# Fitting a minibinder to a RES domain-containing protein

A surface that mixes nonpolar side chains with charges of both signs poses a chemical problem: a binder must cover the greasy parts while leaving each polar group either water or a partner. The target here, a RES domain-containing protein from Nitriliruptoria, presents such a site to a 65-residue minibinder. All structures and binding outcomes below come from computation, not experiment.

Target sequence: MRLYRVIAWRDGAGVDEPGHPLHVDVSRQGGGRADNPSHYEALYVSETPQGAVGEVFGDLAAWSAAMFVVPWLPEGGRALATFEADPPTEVLDLDDPHTLVAMNAKPTDVIGRDRERTRELALSVWMQGAWEGLRWWSWWRPAWRNQVLWRSVSDSPPWRFSLLSVEPLDLDHAAVRIAAHVLRRRLE

Starting binder sequence: MRREQEVFQGLARLIDRAKEERRPQHESVDDLRDIVRAQYGPELAAQVPDDDLRFYARALAEIRR

Predicted starting complex, target first:
């Protein structure tokens, strides 16, 4: 299974350093839809390259070369990381209506603005101990699917994903152009 | 009278029937609200957010043949 993430990348960064594709800064987590940093570290990925671009840049009305600059990461920039999970990730699929019924949840408990509720839903699934994470849909484009993958803060095992590639992003990158077209963003 | 949960269970069953028939359906949010109104009454239908119905509309459209 291929998974995609738009990252702050510095070539040569180690796995525990800012700029590595699998680096998670748990101290900056807590506001995300599935963030519960007292229990687990969360790695957010997308099932499509353009979906990963949309997740990071979707709130910008105009897309310019400046958006790929990472001021806090010297010699770094925005890049698209491609991972492979083999076997595929074992995630609870919240994009399945039966899953939601079984959980006594509605779609707006997953993608709604009440982040306390979305985080509570995520925590309840984490506490089952049966899943590597969650699958749901992008707020920007629901046909784009997302996953959050988690690991316990108390154990922090290595991520099992293979890094296939890292591609620096610019306005000419295919994933950027597809996402901009779909979201009707002006390229400057 | 009916709980919101029964509405979502009913919408999930609608999707199941369409999946068994391998027939994608292109219902608008307004179409689904009309279905909910007919089966569960106007009060429950009015209480369902558009974003909830939009999820089910997408699920129906994405059914694989």
């Amino acid at each position: 299974m291929r998974l995609y993430r738009v990252i702050a990348w510095r070539d040569g960064a180690g796995v525990d350093e800012p700029g590595h594709p699998l680096h998670v800064d748990v101290s900056r987590q807590g506001g995300g839809r599935a963030d519960n940093p007292s229990h687990y570290e969360a790695l957010y990925v997308s099932e499509t390259p353009q979906g990963a671009v949309g997740e990071v840049f979707g709130d910008l009305a105009a897309w310019s070369a400046a958006m790929f600059v990472v001021p806090w990461l010297p010699e770094g920039g925005r890049a698209l990381a491609t991972f492979e999970a083999d076997p595929p990730t074992e995630v609870l699929d919240l994009d399945d209506p039966h899953t939601l019924v079984a959980m006594n949840a509605k779609p707006t408990d997953v993608i709604g603005r009440d982040r306390e509720r979305t985080r509570e839903l995520a925590l309840s699934v984490w506490m089952q101990g049966a899943w590597e994470g969650l699958r749901w849909w992008s707020w920007w484009r629901p046909a784009w699917r997302n996953q959050v993958l988690w690991r316990s803060v108390s154990d922090s095992p290595p991520w099992r994903f293979s890094l296939l590639s890292v591609e620096p992003l610019d306005l000419d990158h295919a994933a950027v152009r597809i996402a901009a077209h779909v979201l009707r963003r002006r390229l400057e | 009278m009916r709980r919101e949960q029964e509405v979502f269970q009913g919408l999930a069953r609608l999707i199941d029937r369409a999946k068994e028939e391998r027939r994608p359906q292109h219902e608008s949010v307004d179409d689904l609200r009309d279905i909910v109104r007919a089966q569960y009454g106007p009060e429950l239908a009015a209480q369902v957010p558009d974003d909830d119905l939009r999820f089910y509309a997408r699920a129906l459209a994405e059914i694989r043949r």

Each mutant is built from and compared with the template, meaning the best design so far. Edits always refer to binder residues.

## Helix 1 near the N-terminus

What does Q9E do in helix 1? Predicted binding is essentially unchanged, so the template stays. Glutamate is similar in shape to glutamine and keeps its contact with target V101, although binder Y56 loses touch with target P97.

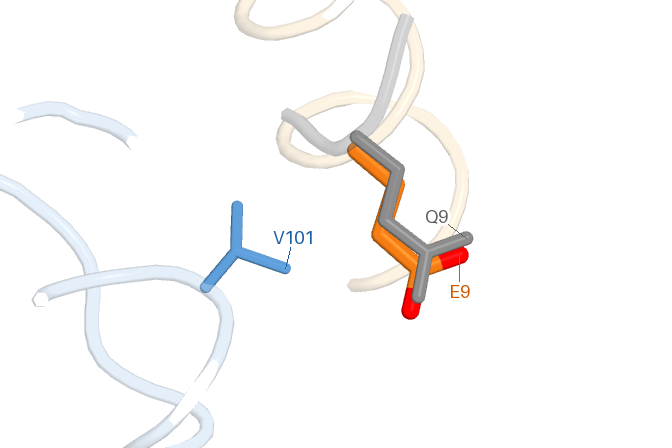
Q9E beside target V101, with the old side chain gray, the new one orange and target residues blue. Here and below, any dashes link polar atoms that lie close in one sampled model; the text goes by what most predictions agree on, which may be fewer bonds.

How does E4L, earlier in the same helix, fare? It underperforms in silico and is dropped. Binder E4 forms a salt bridge with target K106, whereas leucine finds no lasting partner. The missing charge pair probably explains the loss.

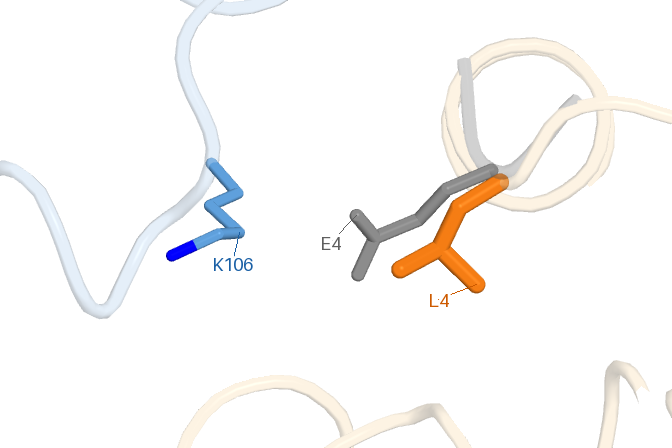
E4L shown with target K106.

## The middle of helix 4

What follows from F55E in helix 4? The result is a large predicted loss. The binder's F55 ring rests against target D95, P97, L100, P107 and W137, while the mutant cannot be placed reliably on the target. A carboxylate is probably costly to bury among mostly nonpolar groups and beside an aspartate.

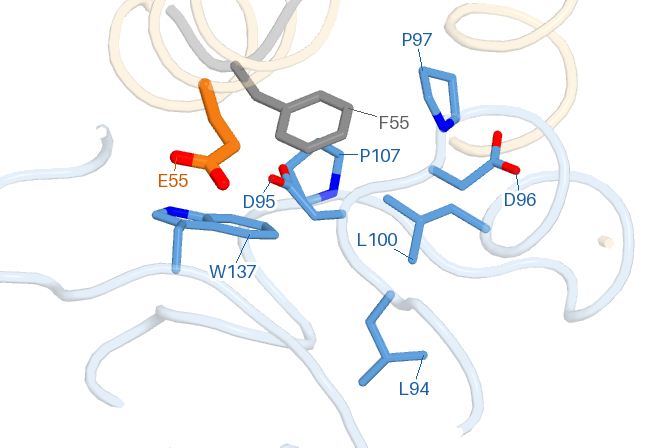
F55E laid onto the template's pose, among target residues including D95, P97, L100, P107 and W137.

And F55I, at the same position? It is predicted to bind far worse, with no dependable binding arrangement, so F55 stays. Nonpolar character alone appears insufficient: the shorter, branched isoleucine may be unable to span the surface that a flat ring covers.

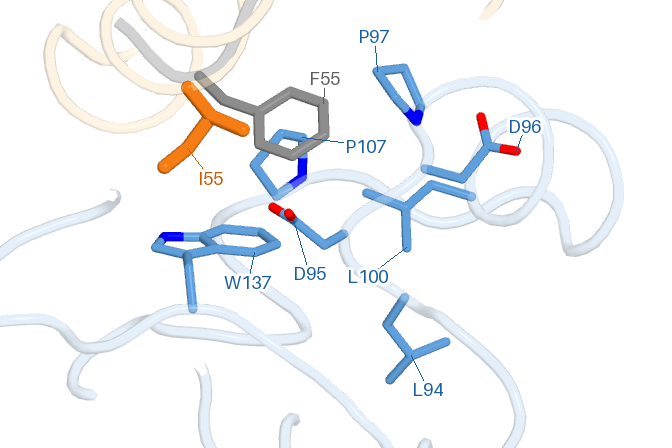
F55I among target residues including D95, P97, L100, P107 and W137.

What does the charge reversal R58E do, one turn along? Predicted binding is reduced, and arginine is retained. Binder R58 pairs with target D95 and lies against W137 and P142, though near the like-charged R145. Glutamate keeps only the P142 contact, and binder Y56 parts from target P97. The lost interactions seem to outweigh any relief from repulsion.

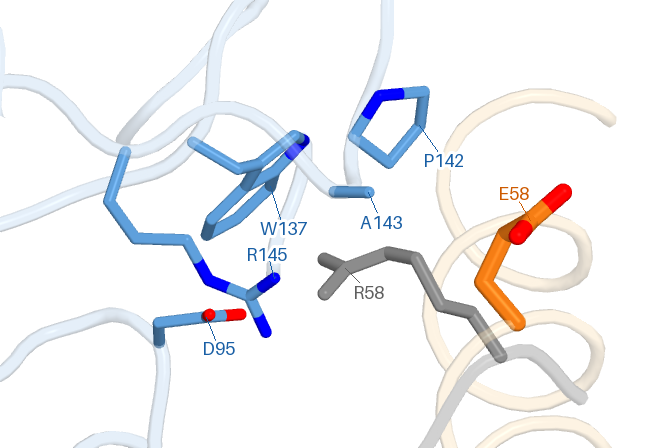
R58E with target D95, W137, P142, A143 and R145.

## Helix 1 and the approach to helix 4

How does Q5M in helix 1 compare? It performs about the same in silico and is not kept. Glutamine touches target N104 and hydrogen-bonds to it, while methionine lies against N104 and A105. Broader packing may offset the lost bond.

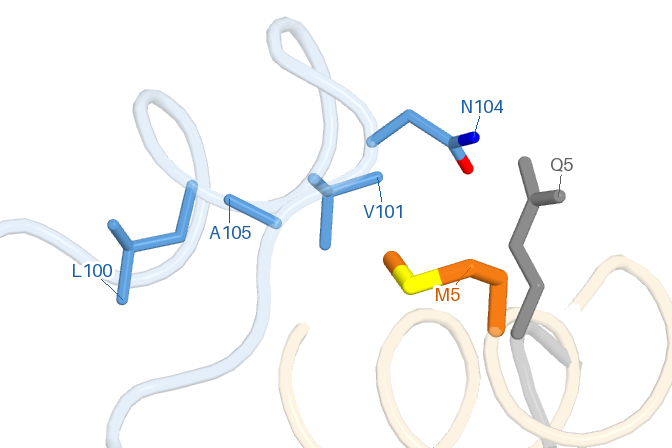
Q5M with target L100, V101, N104 and A105.

What happens with A12R/D52S, in helices 1 and 4? The pair is strongly disfavored by the calculation and discarded. In the template, A12 only grazes target P97, H98 and V101. Binder D52 sits against target K106, P107 and T108, hydrogen-bonding to the side chain and backbone of T108. The mutant has no trustworthy placement, which could reflect crowding by arginine, lost hydrogen bonds or both.

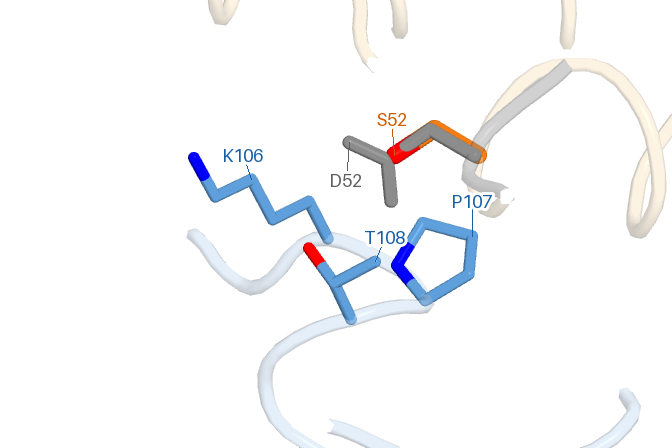
D52S laid onto the template's pose, with target K106, P107 and T108.

What is the effect of P49E, in the loop before helix 4? It brings a predicted gain and becomes the template. Proline has no persistent target contact, whereas glutamate forms a salt bridge with target K106 and leans on T108. These contacts plausibly help, though removing proline's backbone constraint may also matter.

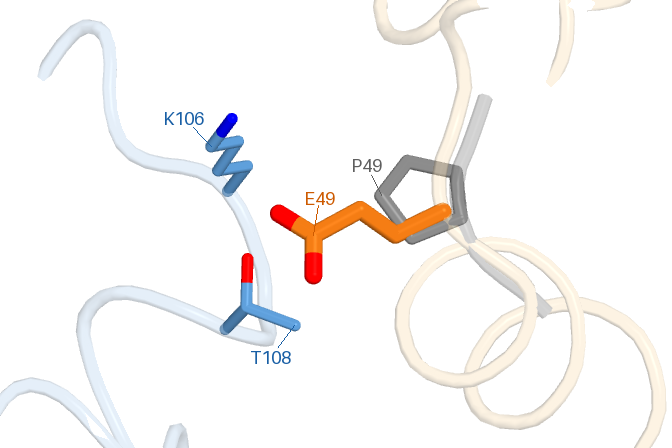
P49E with target K106 and T108.

## Along helix 4 and its neighbors

What does adding a hydroxyl through F55Y do? Predicted binding is about unchanged, and phenylalanine stays. Tyrosine preserves the ring contacts with target P97, L100, P107 and W137, and hydrogen-bonds to D95 and the backbone of D96. Together with F55E and F55I, this suggests that the aromatic ring is what counts. The new bonds may only repay the cost of taking the hydroxyl out of water.

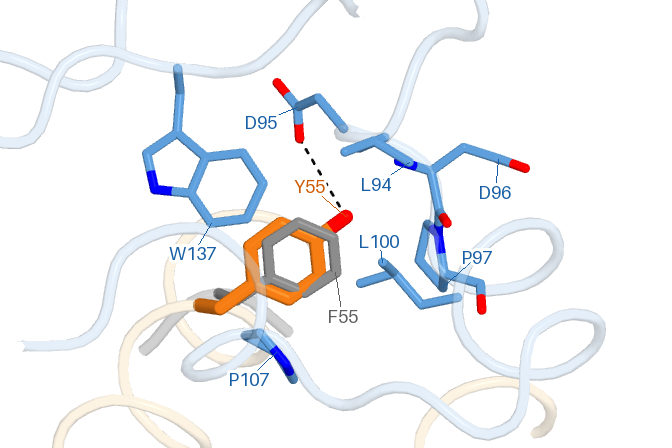
F55Y among target residues including D95, D96, P97, P107 and W137.

How does I15T/D52T, placing threonine in helices 1 and 4, fare? It is predicted to bind far worse and is set aside. In the template, I15 meets target P97 and D52 hydrogen-bonds to target T108, but the mutant yields no reliable complex. Threonine is less hydrophobic than isoleucine and lacks aspartate's charge, so either edit could be responsible.

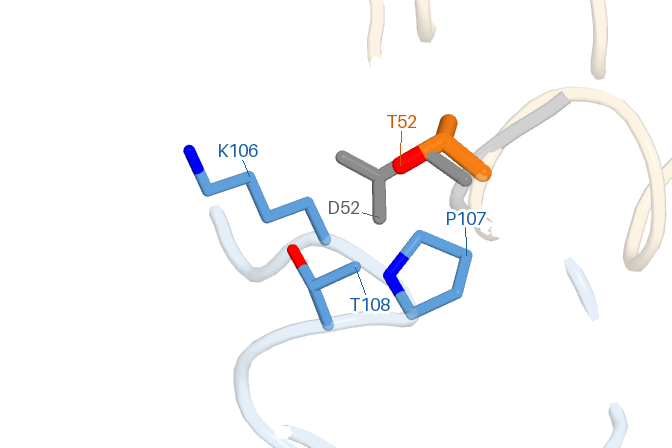
D52T with target K106, P107 and T108.

What comes of shortening the loop's acid with E49D? The calculation is roughly neutral, so E49 remains. Aspartate still touches target T108 but loses the K106 salt bridge. That bridge alone is therefore unlikely to explain the earlier gain over proline.

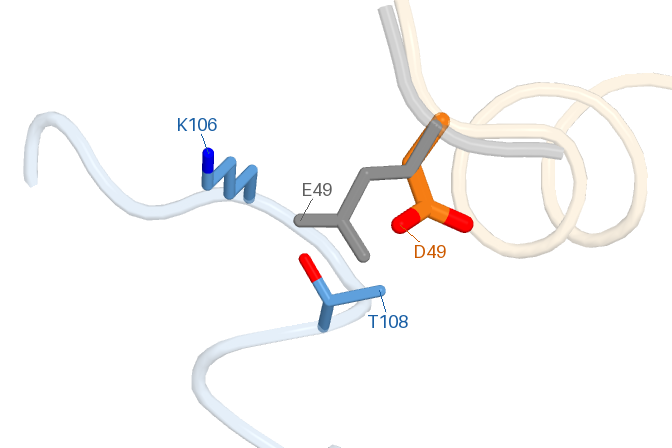
E49D with target K106 and T108.

What does Y56D/R58M do in helix 4? Predicted binding is greatly reduced, and neither edit is kept. In the template, Y56 covers target P97 and P107 while R58 pairs with target D95. The mutant's position on the target is uncertain. Trading a ring for an acid and removing a positive charge could each hurt, and their effects cannot be separated here.

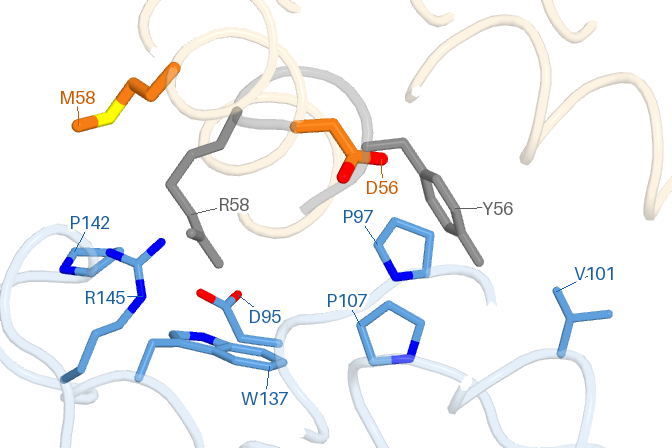
Y56D/R58M laid onto the template's pose, with target residues including D95, P97, P107 and W137.

How does trimming a helix 4 side chain with D51A compare? There is no clear predicted gain or loss, and the template stands. Binder D51 only brushes target P107 and T108, and alanine retains a faint contact with T108, so there seems little to lose.

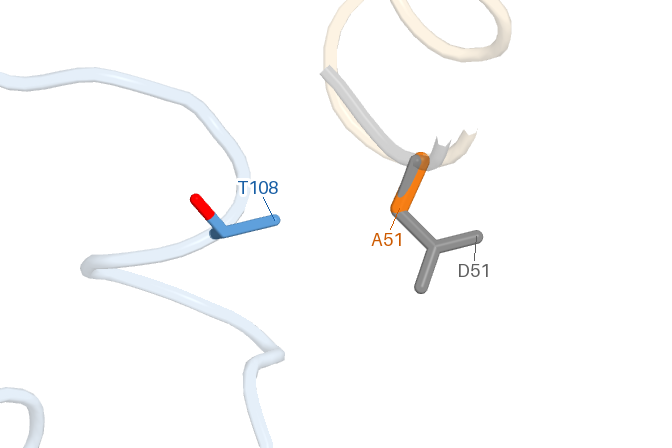
D51A beside target T108.

What about lengthening it with D51E? This mutant is predicted to bind about equally well and is not adopted. Glutamate skims target P107 and T108 much as aspartate does, consistent with a tolerant position at the rim.

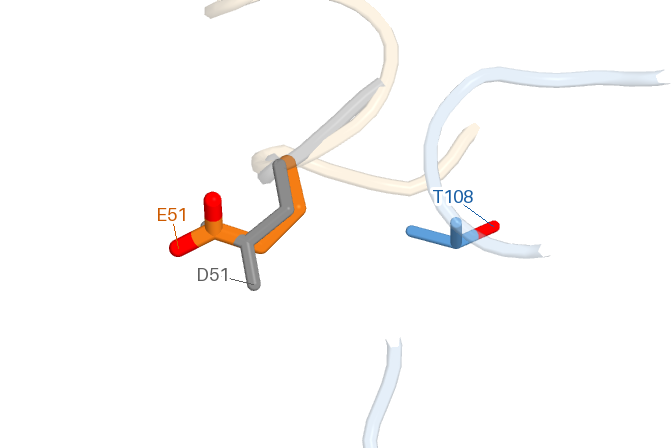
D51E beside target T108.

## Around target P97

What happens with A59F, farther along helix 4? The mutant outperforms the template in silico and replaces it. Alanine scarcely reaches target P97, while phenylalanine settles against both D95 and P97. Binder F55 also gains contact with target D96, although binder E62 loses its salt bridge to target R145. Fuller packing appears to be worth more than that charge pair.

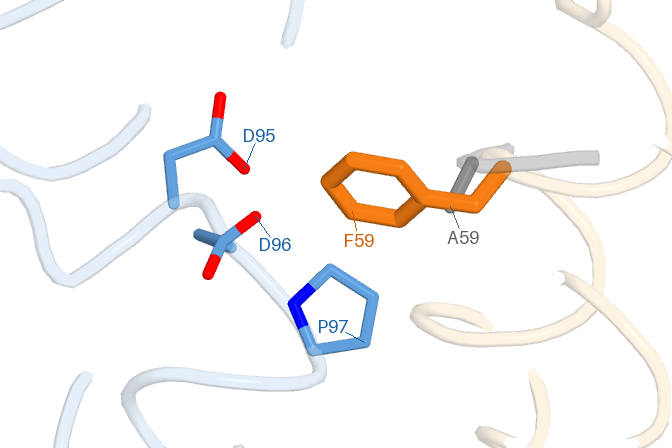
A59F with target D95, D96 and P97.

How does A12V/E27L, in helix 1 and a loop, fare? Predicted binding is improved, and both edits enter the template. Valine fits against target P97, H98 and V101, which alanine hardly reaches. Binder position 27 makes no sustained target contact before or after. Filling the gap at position 12 is a plausible explanation, but neither edit is tested alone.

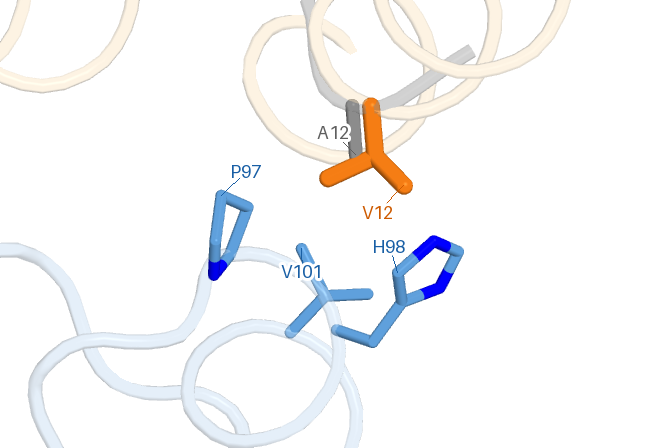
A12V with target P97, H98 and V101.

## The loop beside target T108

What does E49D do in this template? Predicted binding is again about unchanged, so glutamate stays. Here E49 forms salt bridges with target K106 and R117, and both touches and hydrogen-bonds to T108. Aspartate merely rests against T108. The contacts do not explain why losing those polar bonds costs so little.

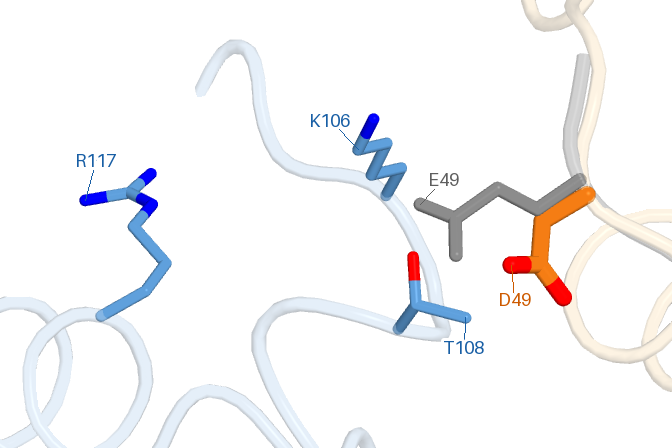
E49D with target K106, T108 and R117.

## The whole interface

The best design carries A12V/E27L/P49E/A59F. It is predicted to bind far better than the start, and its interface is modelled with confidence.

Final binder sequence: MRREQEVFQGLVRLIDRAKEERRPQHLSVDDLRDIVRAQYGPELAAQVEDDDLRFYARFLAEIRR

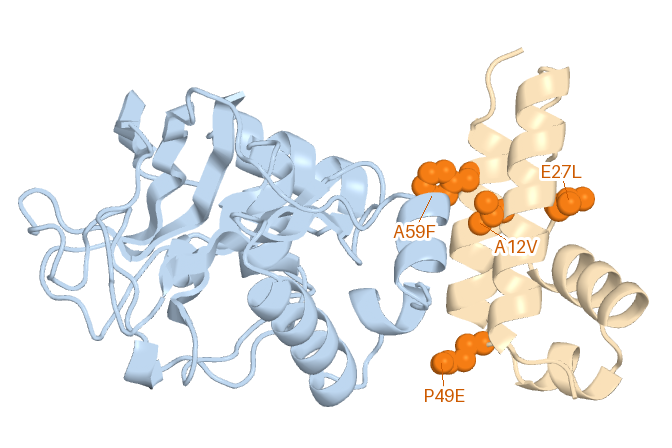
The final complex, with the target pale blue, the binder pale orange and side chains that differ from the start as orange spheres.

The predictions favor an aromatic ring, phenylalanine or tyrosine, at binder position 55, against target P97, L100, P107 and W137. They also favor more cover around target P97 from phenylalanine at 59. Binder V12, I15 and Y56 share that patch, though the evidence for each comes only from paired edits.

Around this core, the calculation prefers glutamate at binder position 4 for target K106, arginine at 58 for target D95, and either acid at 49 beside target T108. Binder D52 seems worth keeping for its hydrogen bonds to T108, although it is never changed alone. Binder positions 5, 9 and 51 tolerate the substitutions tried.

The changes to avoid, on these predictions, are glutamate or isoleucine at 55, leucine at 4, charge reversal at 58, and the combinations A12R/D52S, I15T/D52T and Y56D/R58M.